An arginine stands at one edge of this site on ribonuclease VapC, with an aspartate and a second arginine close by. Beside it lies a largely helical surface of leucine, valine, methionine and alanine, bordered by more charged side chains. The binder set against it is an 81-residue minibinder.

The target sequence is: MIAVDSPILIELLSGGHQADAAEAALREALALGPVVVCDVVAAEVCNALRDGDRAMQVLEEMGIHYRPVEAKAAIRAGEMQRRHRTRGDRPARAVSDFIVGAHALLQCNALITRDADFFRDYFKGLKVIVPQT

The starting binder is: NGGDEEEDARLAREGEALAREFRREAERAEAKGGPRDHRAIIRLKLTFWTLYRMARMTDSQDEVRQKLAEMREAIAEMRAL

Co-folded model of the target and the binder:
């Protein structure tokens, strides 16, 4: 089970210049097992793209499924966000970023994202897959 | 223009018909397929559904016709599996 970050899906579905890299990463992940989006990623995809129900149906047809955040992941996300705020010398980050990381770490085997430094720093042991450009 | 709206509706109906056809061919290929076909099916699903989405996002009728043609090619590839 491999989680995917919303920018990857938005690039794929909007046809941006990195769409081919997103497609290749998703193709390899789908060959290994299910690909999933958490609540935050689903919401961000539906915000970025017209007709959210249709966008989610398209993802389902591709083999990309919605998997809700569990309580343990939500708790971990809050803890990591508090740790981030306590450091004091870094820009604020939305709790949504920590939710994506905690969901991937505790409920999945890997995360597809371009923000590798953030996820590796806060979610030790999370396998991070970065689409090649 | 009323003519442009009528053509937009026709192209949209074509897109939906191709989506139904692709679903049938993908289901057939999945029921039949071995490990080698599995990776081809995944690739074709990503290709088809990306084209389907892109066809809905553009205002250019010529681009829609181009995406529909590519969608038909993906259906033919799936059927050949």
């Amino acid at each position: 089970m491999i989680a995917v970050d919303s920018p990857i899906l938005i690039e794929l579905l909007s046809g941006g210049h990195q769409a081919d890299a997103a497609e290749a990463a998703l193709r390899e992940a789908l060959a290994l097992g299910p690909v999933v989006v958490c609540d935050v990623v689903a919401a961000e995809v539906c915000n970025a793209l017209r007709d959210g129900d249709r966008a989610m149906q398209v993802l389902e047809e591709m083999g990309i499924h919605y998997r809700p955040v569990e309580a343990k992941a939500a708790i971990r996300a809050g803890e990591m966000q508090r740790r981030h705020r306590t450091r004091g010398d870094r820009p604020a980050r939305a709790v949504s970023d920590f939710i994506v990381g905690a969901h991937a770490l505790l409920q999945c085997n890997a995360l597809i994202t371009r923000d590798a430094d953030f996820f590796r720093d806060y979610f030790k042991g999370l396998k991070v897959i970065v689409p090649q450009t | 223009n009323g003519g442009d709206e009528e053509e937009d509706a026709r192209l949209a109906r074509e897109g939906e018909a191709l989506a139904r056809e692709f679903r049938r061919e993908a289901e057939r290929a999945e029921a039949k397929g071995g490990p080698r076909d599995h990776r081809a099916i995944i690739r074709l699903k990503l290709t088809f559904w990306t084209l389907y989405r892109m066809a809905r996002m553009t205002d250019s009728q010529d681009e829609v016709r181009q995406k529909l043609a590519e969608m038909r090619e993906a259906i033919a590839e799936m059927r050949a599996l």

All the structures and binding changes here are computed predictions, and none is an experimental observation.

The binder presents mostly its second helix. Ile42, Leu46 and Trp49 cover the target's nonpolar patch, with Arg39 and Arg43 toward one end of the helix and Tyr52, Arg53 and Arg56 toward the other. From the first helix, Glu16 and Arg23 reach the target's Arg54 and Glu61, respectively. Each mutant is compared with the parent, meaning the best design up to that point.

What is modeled first is Y52V, and it appears to impair binding severely. In the parent, Tyr52 on the second helix lies against the target's Arg54 and Val58 and hydrogen-bonds to that arginine. The mutant cannot be placed on the target with confidence, so I can only infer that a short, branched valine fails to span the surface the ring covers.

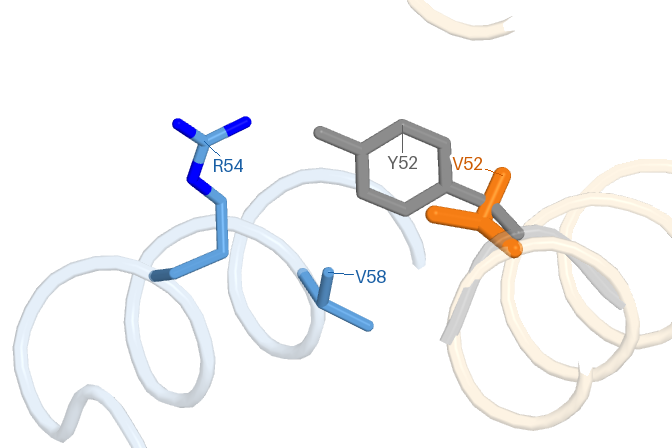
Y52V is laid onto the parent's pose, with the old side chain in gray, the new one in orange, and the target's Arg54 and Val58 in blue. In every panel, a dashed line is a polar contact in that particular model; only those that persist from model to model count as bonds in the text.

The thing to know about Y52E is that it greatly weakens the predicted interaction. A glutamate might in principle pair with the target's Arg54, but no reliable complex emerges. Complementary charge seems a poor exchange for an aromatic ring that rests on both Arg54 and Val58.

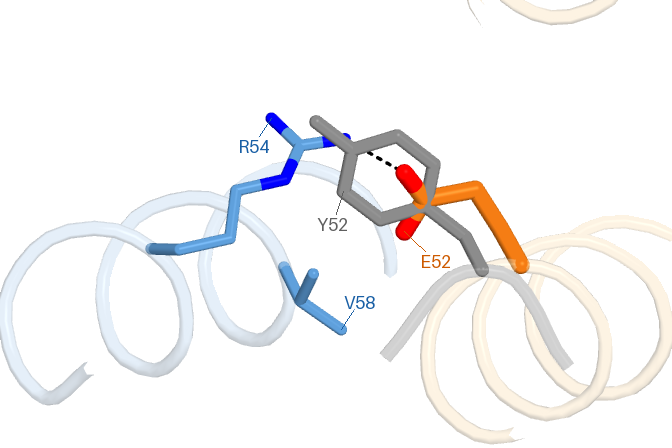
Y52E is shown with the target's Arg54 and Val58.

Bearing the R23M substitution, the binder is predicted to bind far less strongly. Its Arg23 reaches from the first helix to lie along the target's Glu61 and form a salt bridge with it. Methionine keeps much of the length but none of the charge, and the binding mode becomes uncertain, which suggests that a positive group matters here.

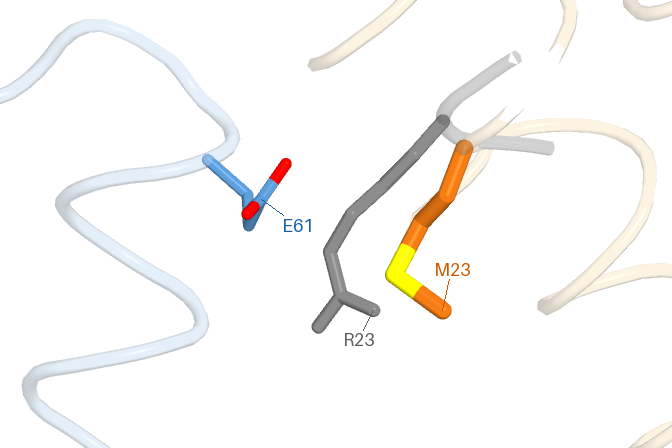
R23M is shown beside the target's Glu61.

With R39F, the design likely ranks far below the parent as a binder. Arg39, early in the second helix, pairs with the target's Glu28 and leans on its Ala31. The phenylalanine mutant has no trustworthy placement to inspect, but a rigid, nonpolar ring plausibly sits badly beside that carboxylate.

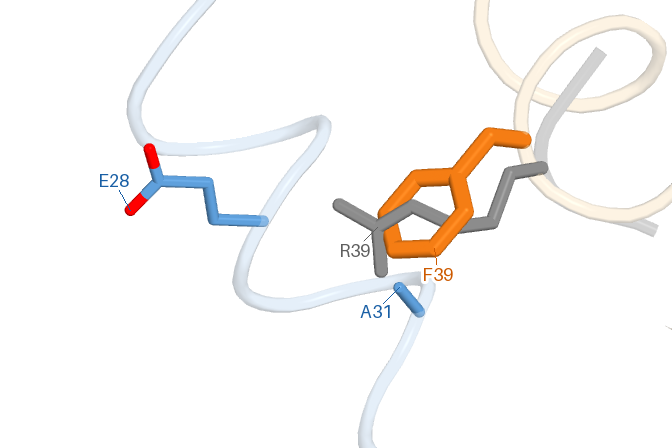
R39F is shown with the target's Glu28 and Ala31.

Modeling R56A, we find that it appears to enhance binding greatly. The binder's Arg56 forms a salt bridge with the target's Asp51, but also brings its positive charge close to the target's Arg54. Alanine gives up the bridge and only grazes Arg54, while the binder's neighboring Met57 gains contact with the target's Arg50. My reading is that the repulsion costs more than the bridge returns. R56A is carried forward in the new parent.

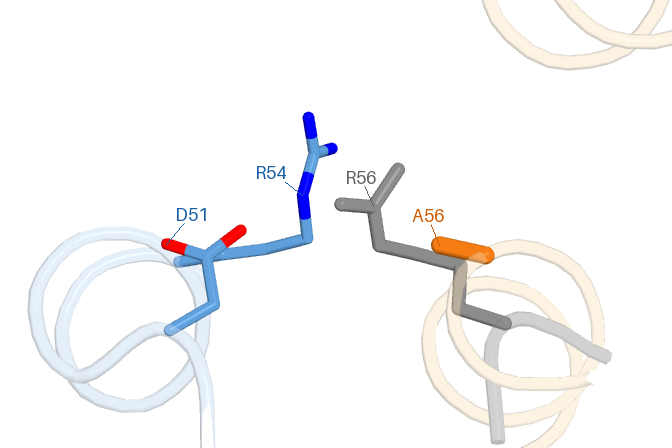
R56A is shown with the target's Asp51 and Arg54.

The point about R43H is that it sharply weakens the computed interaction. In the parent, Arg43 rests against the target's Arg27. Histidine keeps that contact and adds hydrogen bonds to the target's Glu23 and Arg27, so the contacts do not explain the loss. Extra hydrogen bonds in a model are no guarantee of a better design.

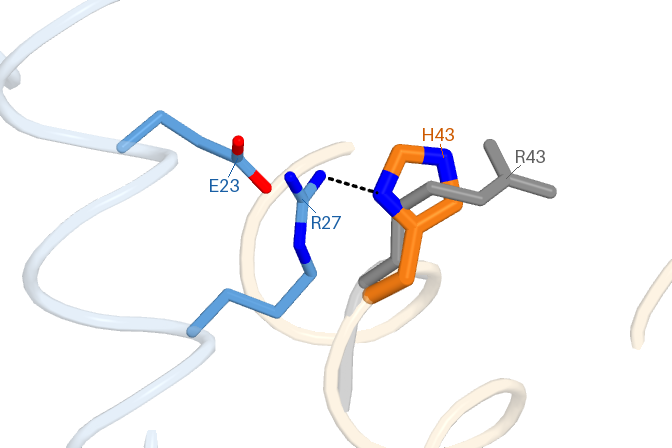
R43H is shown with the target's Glu23 and Arg27.

Carrying R53V, the binder is expected to hold the target more strongly. The parent's Arg53 touches the target's Leu13 and Leu49 and hydrogen-bonds to the Leu13 backbone. Valine loses that bond, keeps both leucines and adds the target's Val58. Nearby, the binder's Met57 now meets Leu49 as well, and its Asp59, in a loop, forms a salt bridge with the target's Arg50. A compact hydrocarbon probably suits these nonpolar neighbors better than a long charged chain, though the adjacent gains may contribute. The parent now carries both R56A and R53V.

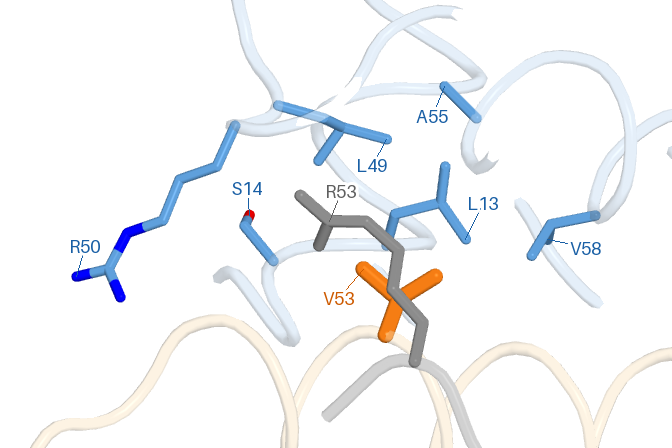
R53V is shown among the target's Leu13, Ser14, Leu49, Arg50, Ala55 and Val58.

With G34N, the binder likely ranks alongside the parent. The position lies in a binder loop, and neither glycine nor asparagine makes lasting contact with the target, which is presumably why so little changes. The substitution is not kept.

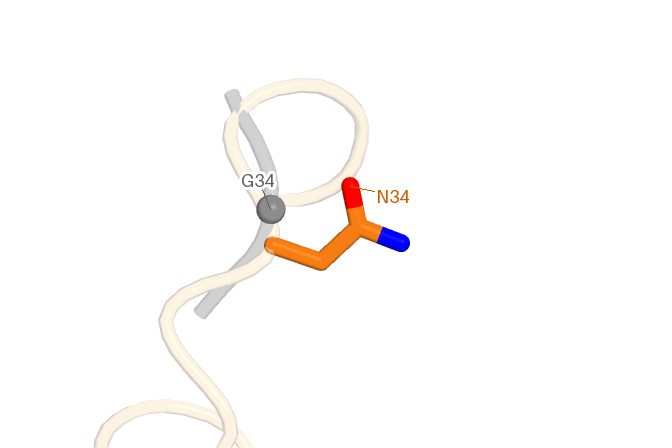
G34N is shown with no target residue near enough to draw.

When A56L is modeled, binding appears essentially unaffected. The parent's Ala56 only brushes the target's Arg50 and Arg54, whereas leucine settles against Arg54. That added contact brings no clear benefit, so alanine stays. Since a larger side chain is tolerated, the earlier gain at this position more likely comes from removing arginine's charge than from making room.

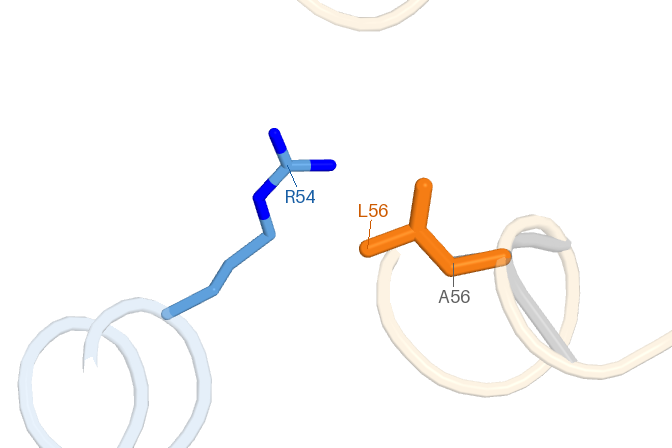
A56L is shown next to the target's Arg54.

The thing to know about R39Q is that it leaves the predicted interaction about as strong as before. Glutamine gives up the salt bridge to the target's Glu28 and only skims its Arg27 and Ala31. The bridge therefore looks dispensable, at least in this parent, and phenylalanine's trouble may lie in its shape or lack of polarity. The parent keeps Arg39.

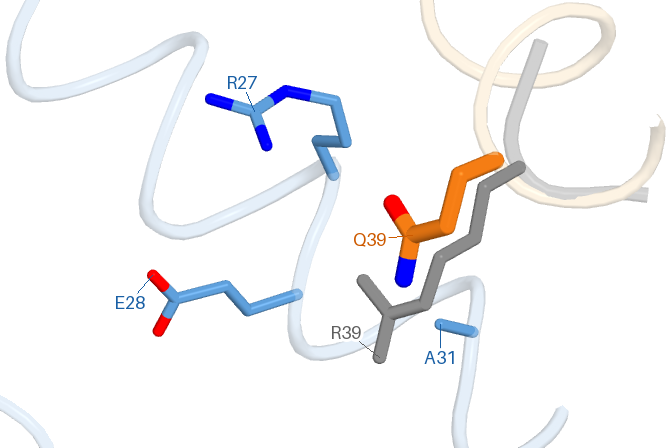
R39Q is shown with the target's Arg27, Glu28 and Ala31.

Bearing T50L, the binder is computed to bind less strongly. Thr50, on the second helix, sits just within reach of the target's Leu12, Leu13 and Met62. Leucine presses against all of them and the target's Glu23 too, but the binder's Leu46 loses the target's Leu26, and the binder's Val53 loses the target's Leu49. The larger side chain seems to win its own contacts by unseating its neighbors.

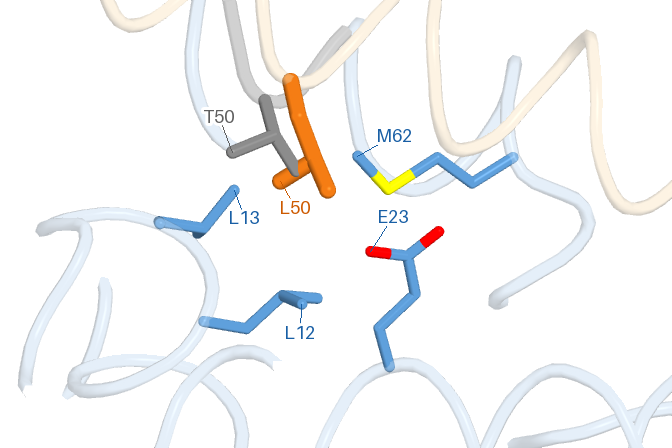
T50L is shown with the target's Leu12, Leu13, Glu23 and Met62.

With W49H, the design is predicted to rank below the parent. The binder's Trp49 spreads across the target's Val58, Glu61 and Met62. Histidine retains Glu61 and Met62 but lets go of Val58, probably because its ring is smaller. A salt bridge from the binder's Glu16 to the target's Arg54, present at the start but absent in this parent, returns without making up the difference.

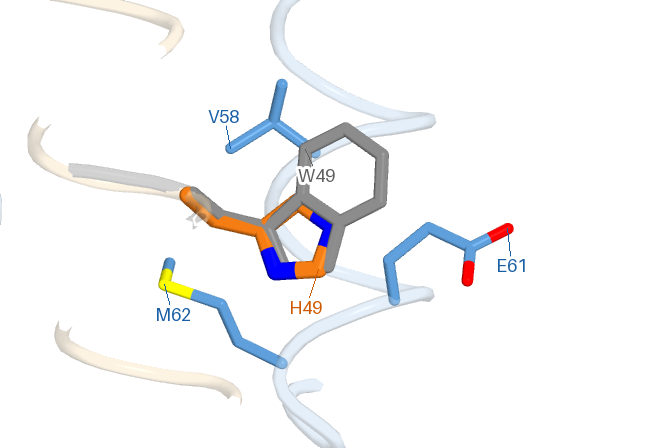
W49H is shown against the target's Val58, Glu61 and Met62.

What is modeled next is W49F, and it appears to impair binding greatly. Phenylalanine likewise keeps the target's Glu61 and Met62 and loses Val58, while the target's Arg54 gains a salt bridge from the binder's Glu16 and a hydrogen bond from the binder's Tyr52. An aromatic ring alone seems insufficient without the reach of the indole. Why phenylalanine fares worse than histidine is not evident from the contacts.

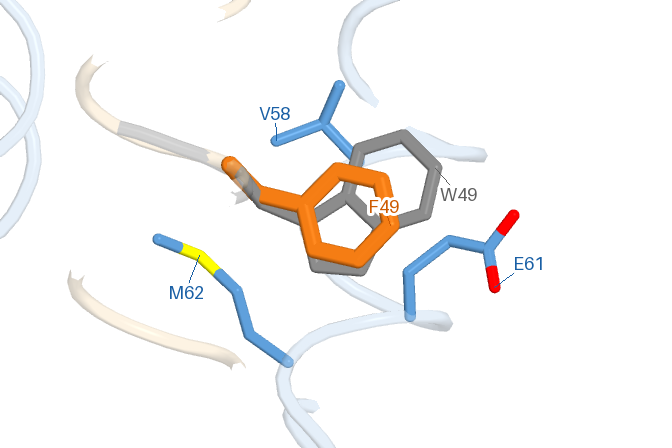
W49F is shown against the target's Val58, Glu61 and Met62.

What matters about R39I is that it weakens the modeled interaction by a wide margin. Where arginine engages the target's Glu28 and Ala31, isoleucine makes no persistent contact. Far along the helix, the binder's Met57 loses both its packing and its backbone hydrogen bond with the target's Arg50, although the binder's Glu16 regains its bridge to the target's Arg54. Taken with phenylalanine and glutamine, this suggests that the position prefers a flexible polar side chain, charged or not.

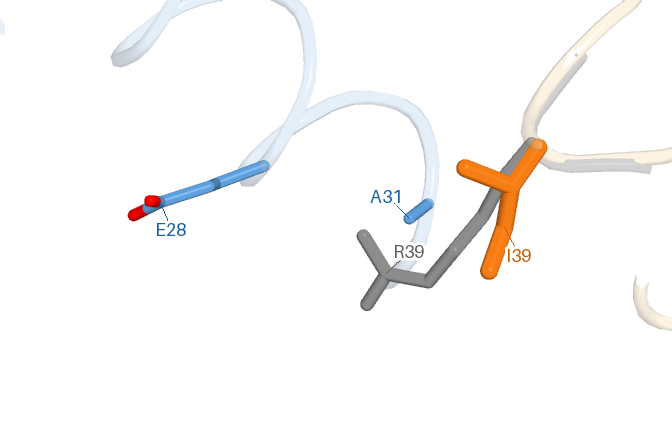
R39I is shown with the target's Glu28 and Ala31.

Given the W49V substitution, the binder is expected to bind far more weakly. Tryptophan's broad contact with the target's Val58, Glu61 and Met62 gives way to a complex that cannot be modeled with confidence. Valine offers much less surface, in keeping with the idea that this patch needs a wide side chain.

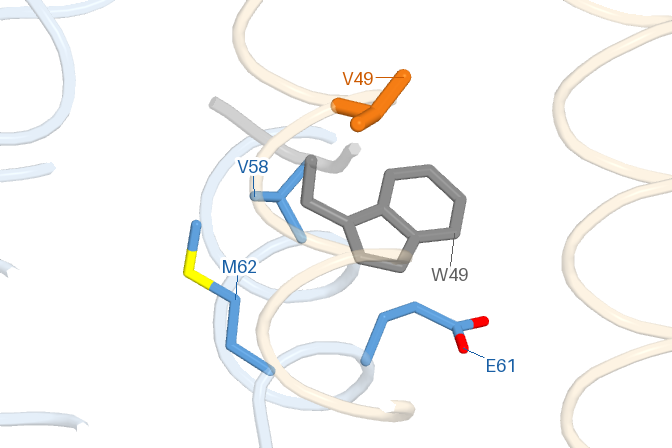
W49V is laid onto the parent's pose beside the target's Val58, Glu61 and Met62.

With H38L, the binder likely stands level with the parent. Its His38 makes only glancing contact with the target's Leu30 and Ala31, and leucine merely grazes Ala31. The position seems too peripheral for added hydrophobicity to pay, and histidine is retained.

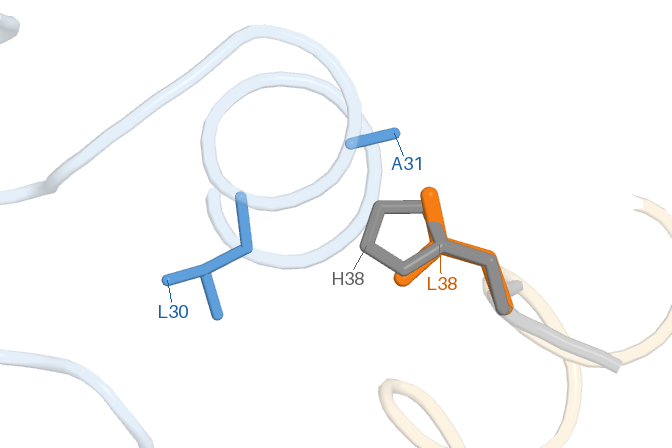
H38L is shown near the target's Leu30 and Ala31.

In the model, Y52K appears to damage binding severely. This parent's Tyr52 rests on the target's Arg54 and Val58, while lysine loses that packing and puts a positive charge near Arg54. Repulsion probably adds to the harm, but valine and glutamate also fare badly here, so the common thread is the missing ring.

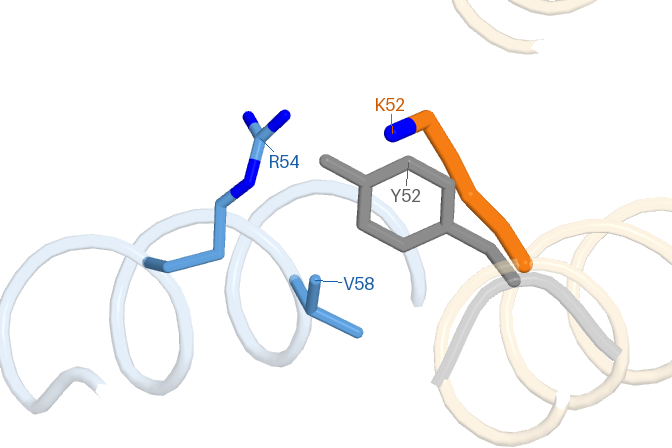
Y52K is shown with the target's Arg54 and Val58.

The thing to note about R23K is that it leaves predicted binding much as it is. Lysine reproduces arginine's packing and salt bridge with the target's Glu61. Elsewhere, the binder's Glu16 and Tyr52 make polar contacts with the target's Arg54, and the binder's Met54 meets the target's Gly15, with no net gain. Set beside methionine, lysine argues that positive charge is what this position needs. Arg23 stays in the parent.

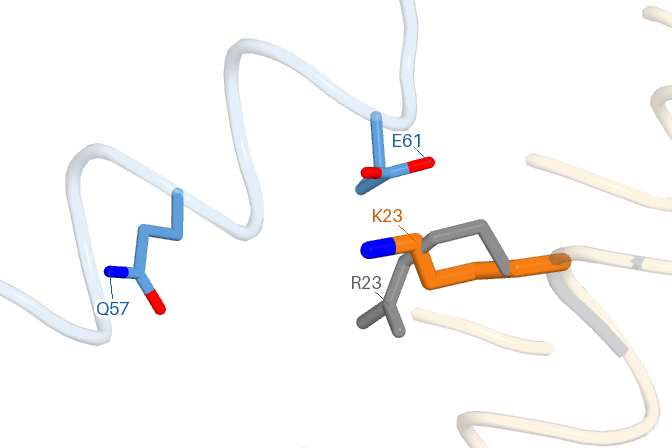
R23K is shown with the target's Gln57 and Glu61.

Bearing A56E, the binder is predicted to bind with about unchanged strength. In place of alanine's faint contacts, glutamate lies against the target's Arg54, forms a salt bridge with it, and makes a backbone hydrogen bond to the target's Arg50. The cost of stripping water from the charges may cancel what the pairing earns. The substitution is not carried forward.

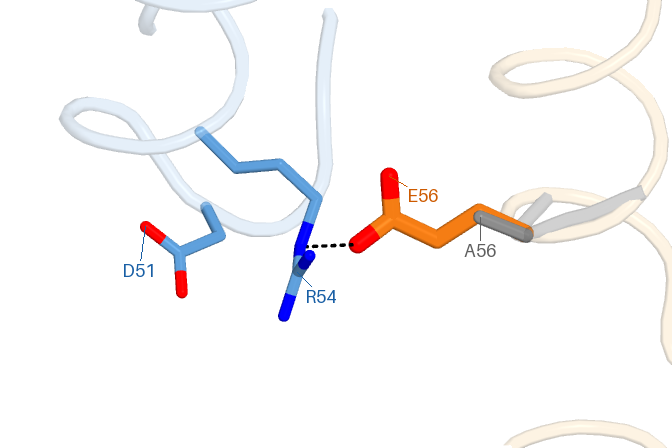
A56E is shown with the target's Asp51 and Arg54.

The best design overall is the starting binder with R53V and R56A. It is predicted to bind far better than the start, and its interface is modeled with confidence.

Its sequence is: NGGDEEEDARLAREGEALAREFRREAERAEAKGGPRDHRAIIRLKLTFWTLYVMAAMTDSQDEVRQKLAEMREAIAEMRAL

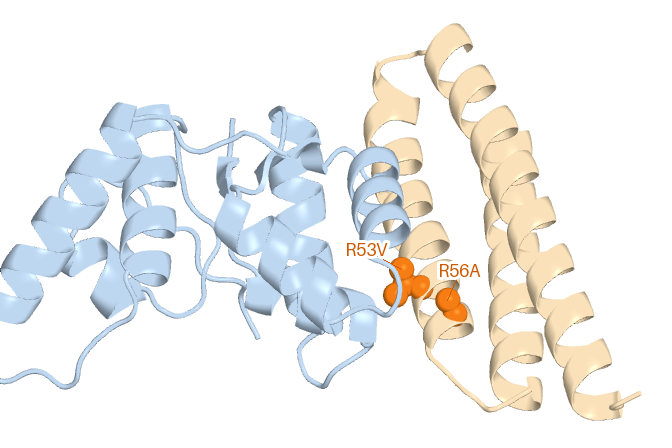
The whole final complex is shown with the target in pale blue, the binder in pale orange, and the substituted Val53 and Ala56 side chains as orange spheres.

What the predictions favor against this face of VapC is a helix with a nonpolar center and polar edges. The binder's Ile42 and Leu46 cover the target around Arg27 and Leu30, though neither is varied here. Tryptophan is preferred at binder position 49, spanning the target's Val58, Glu61 and Met62, and tyrosine at 52, over the target's Arg54 and Val58. A compact nonpolar residue suits binder position 53, among the target's Leu13, Leu49 and Val58, while the binder's Met57 and Asp59 engage the target's loop at Arg50.

At the binder's edges, the predictions favor arginine or lysine at 23, facing the target's Glu61, a flexible polar residue at 39, and arginine over histidine at 43. Position 56 accepts alanine, leucine or glutamate about equally. The things to avoid in the binder are a positive charge close to the target's Arg54, smaller side chains at 49, loss of the ring at 52, hydrophobic residues at 39, and leucine's extra bulk at 50.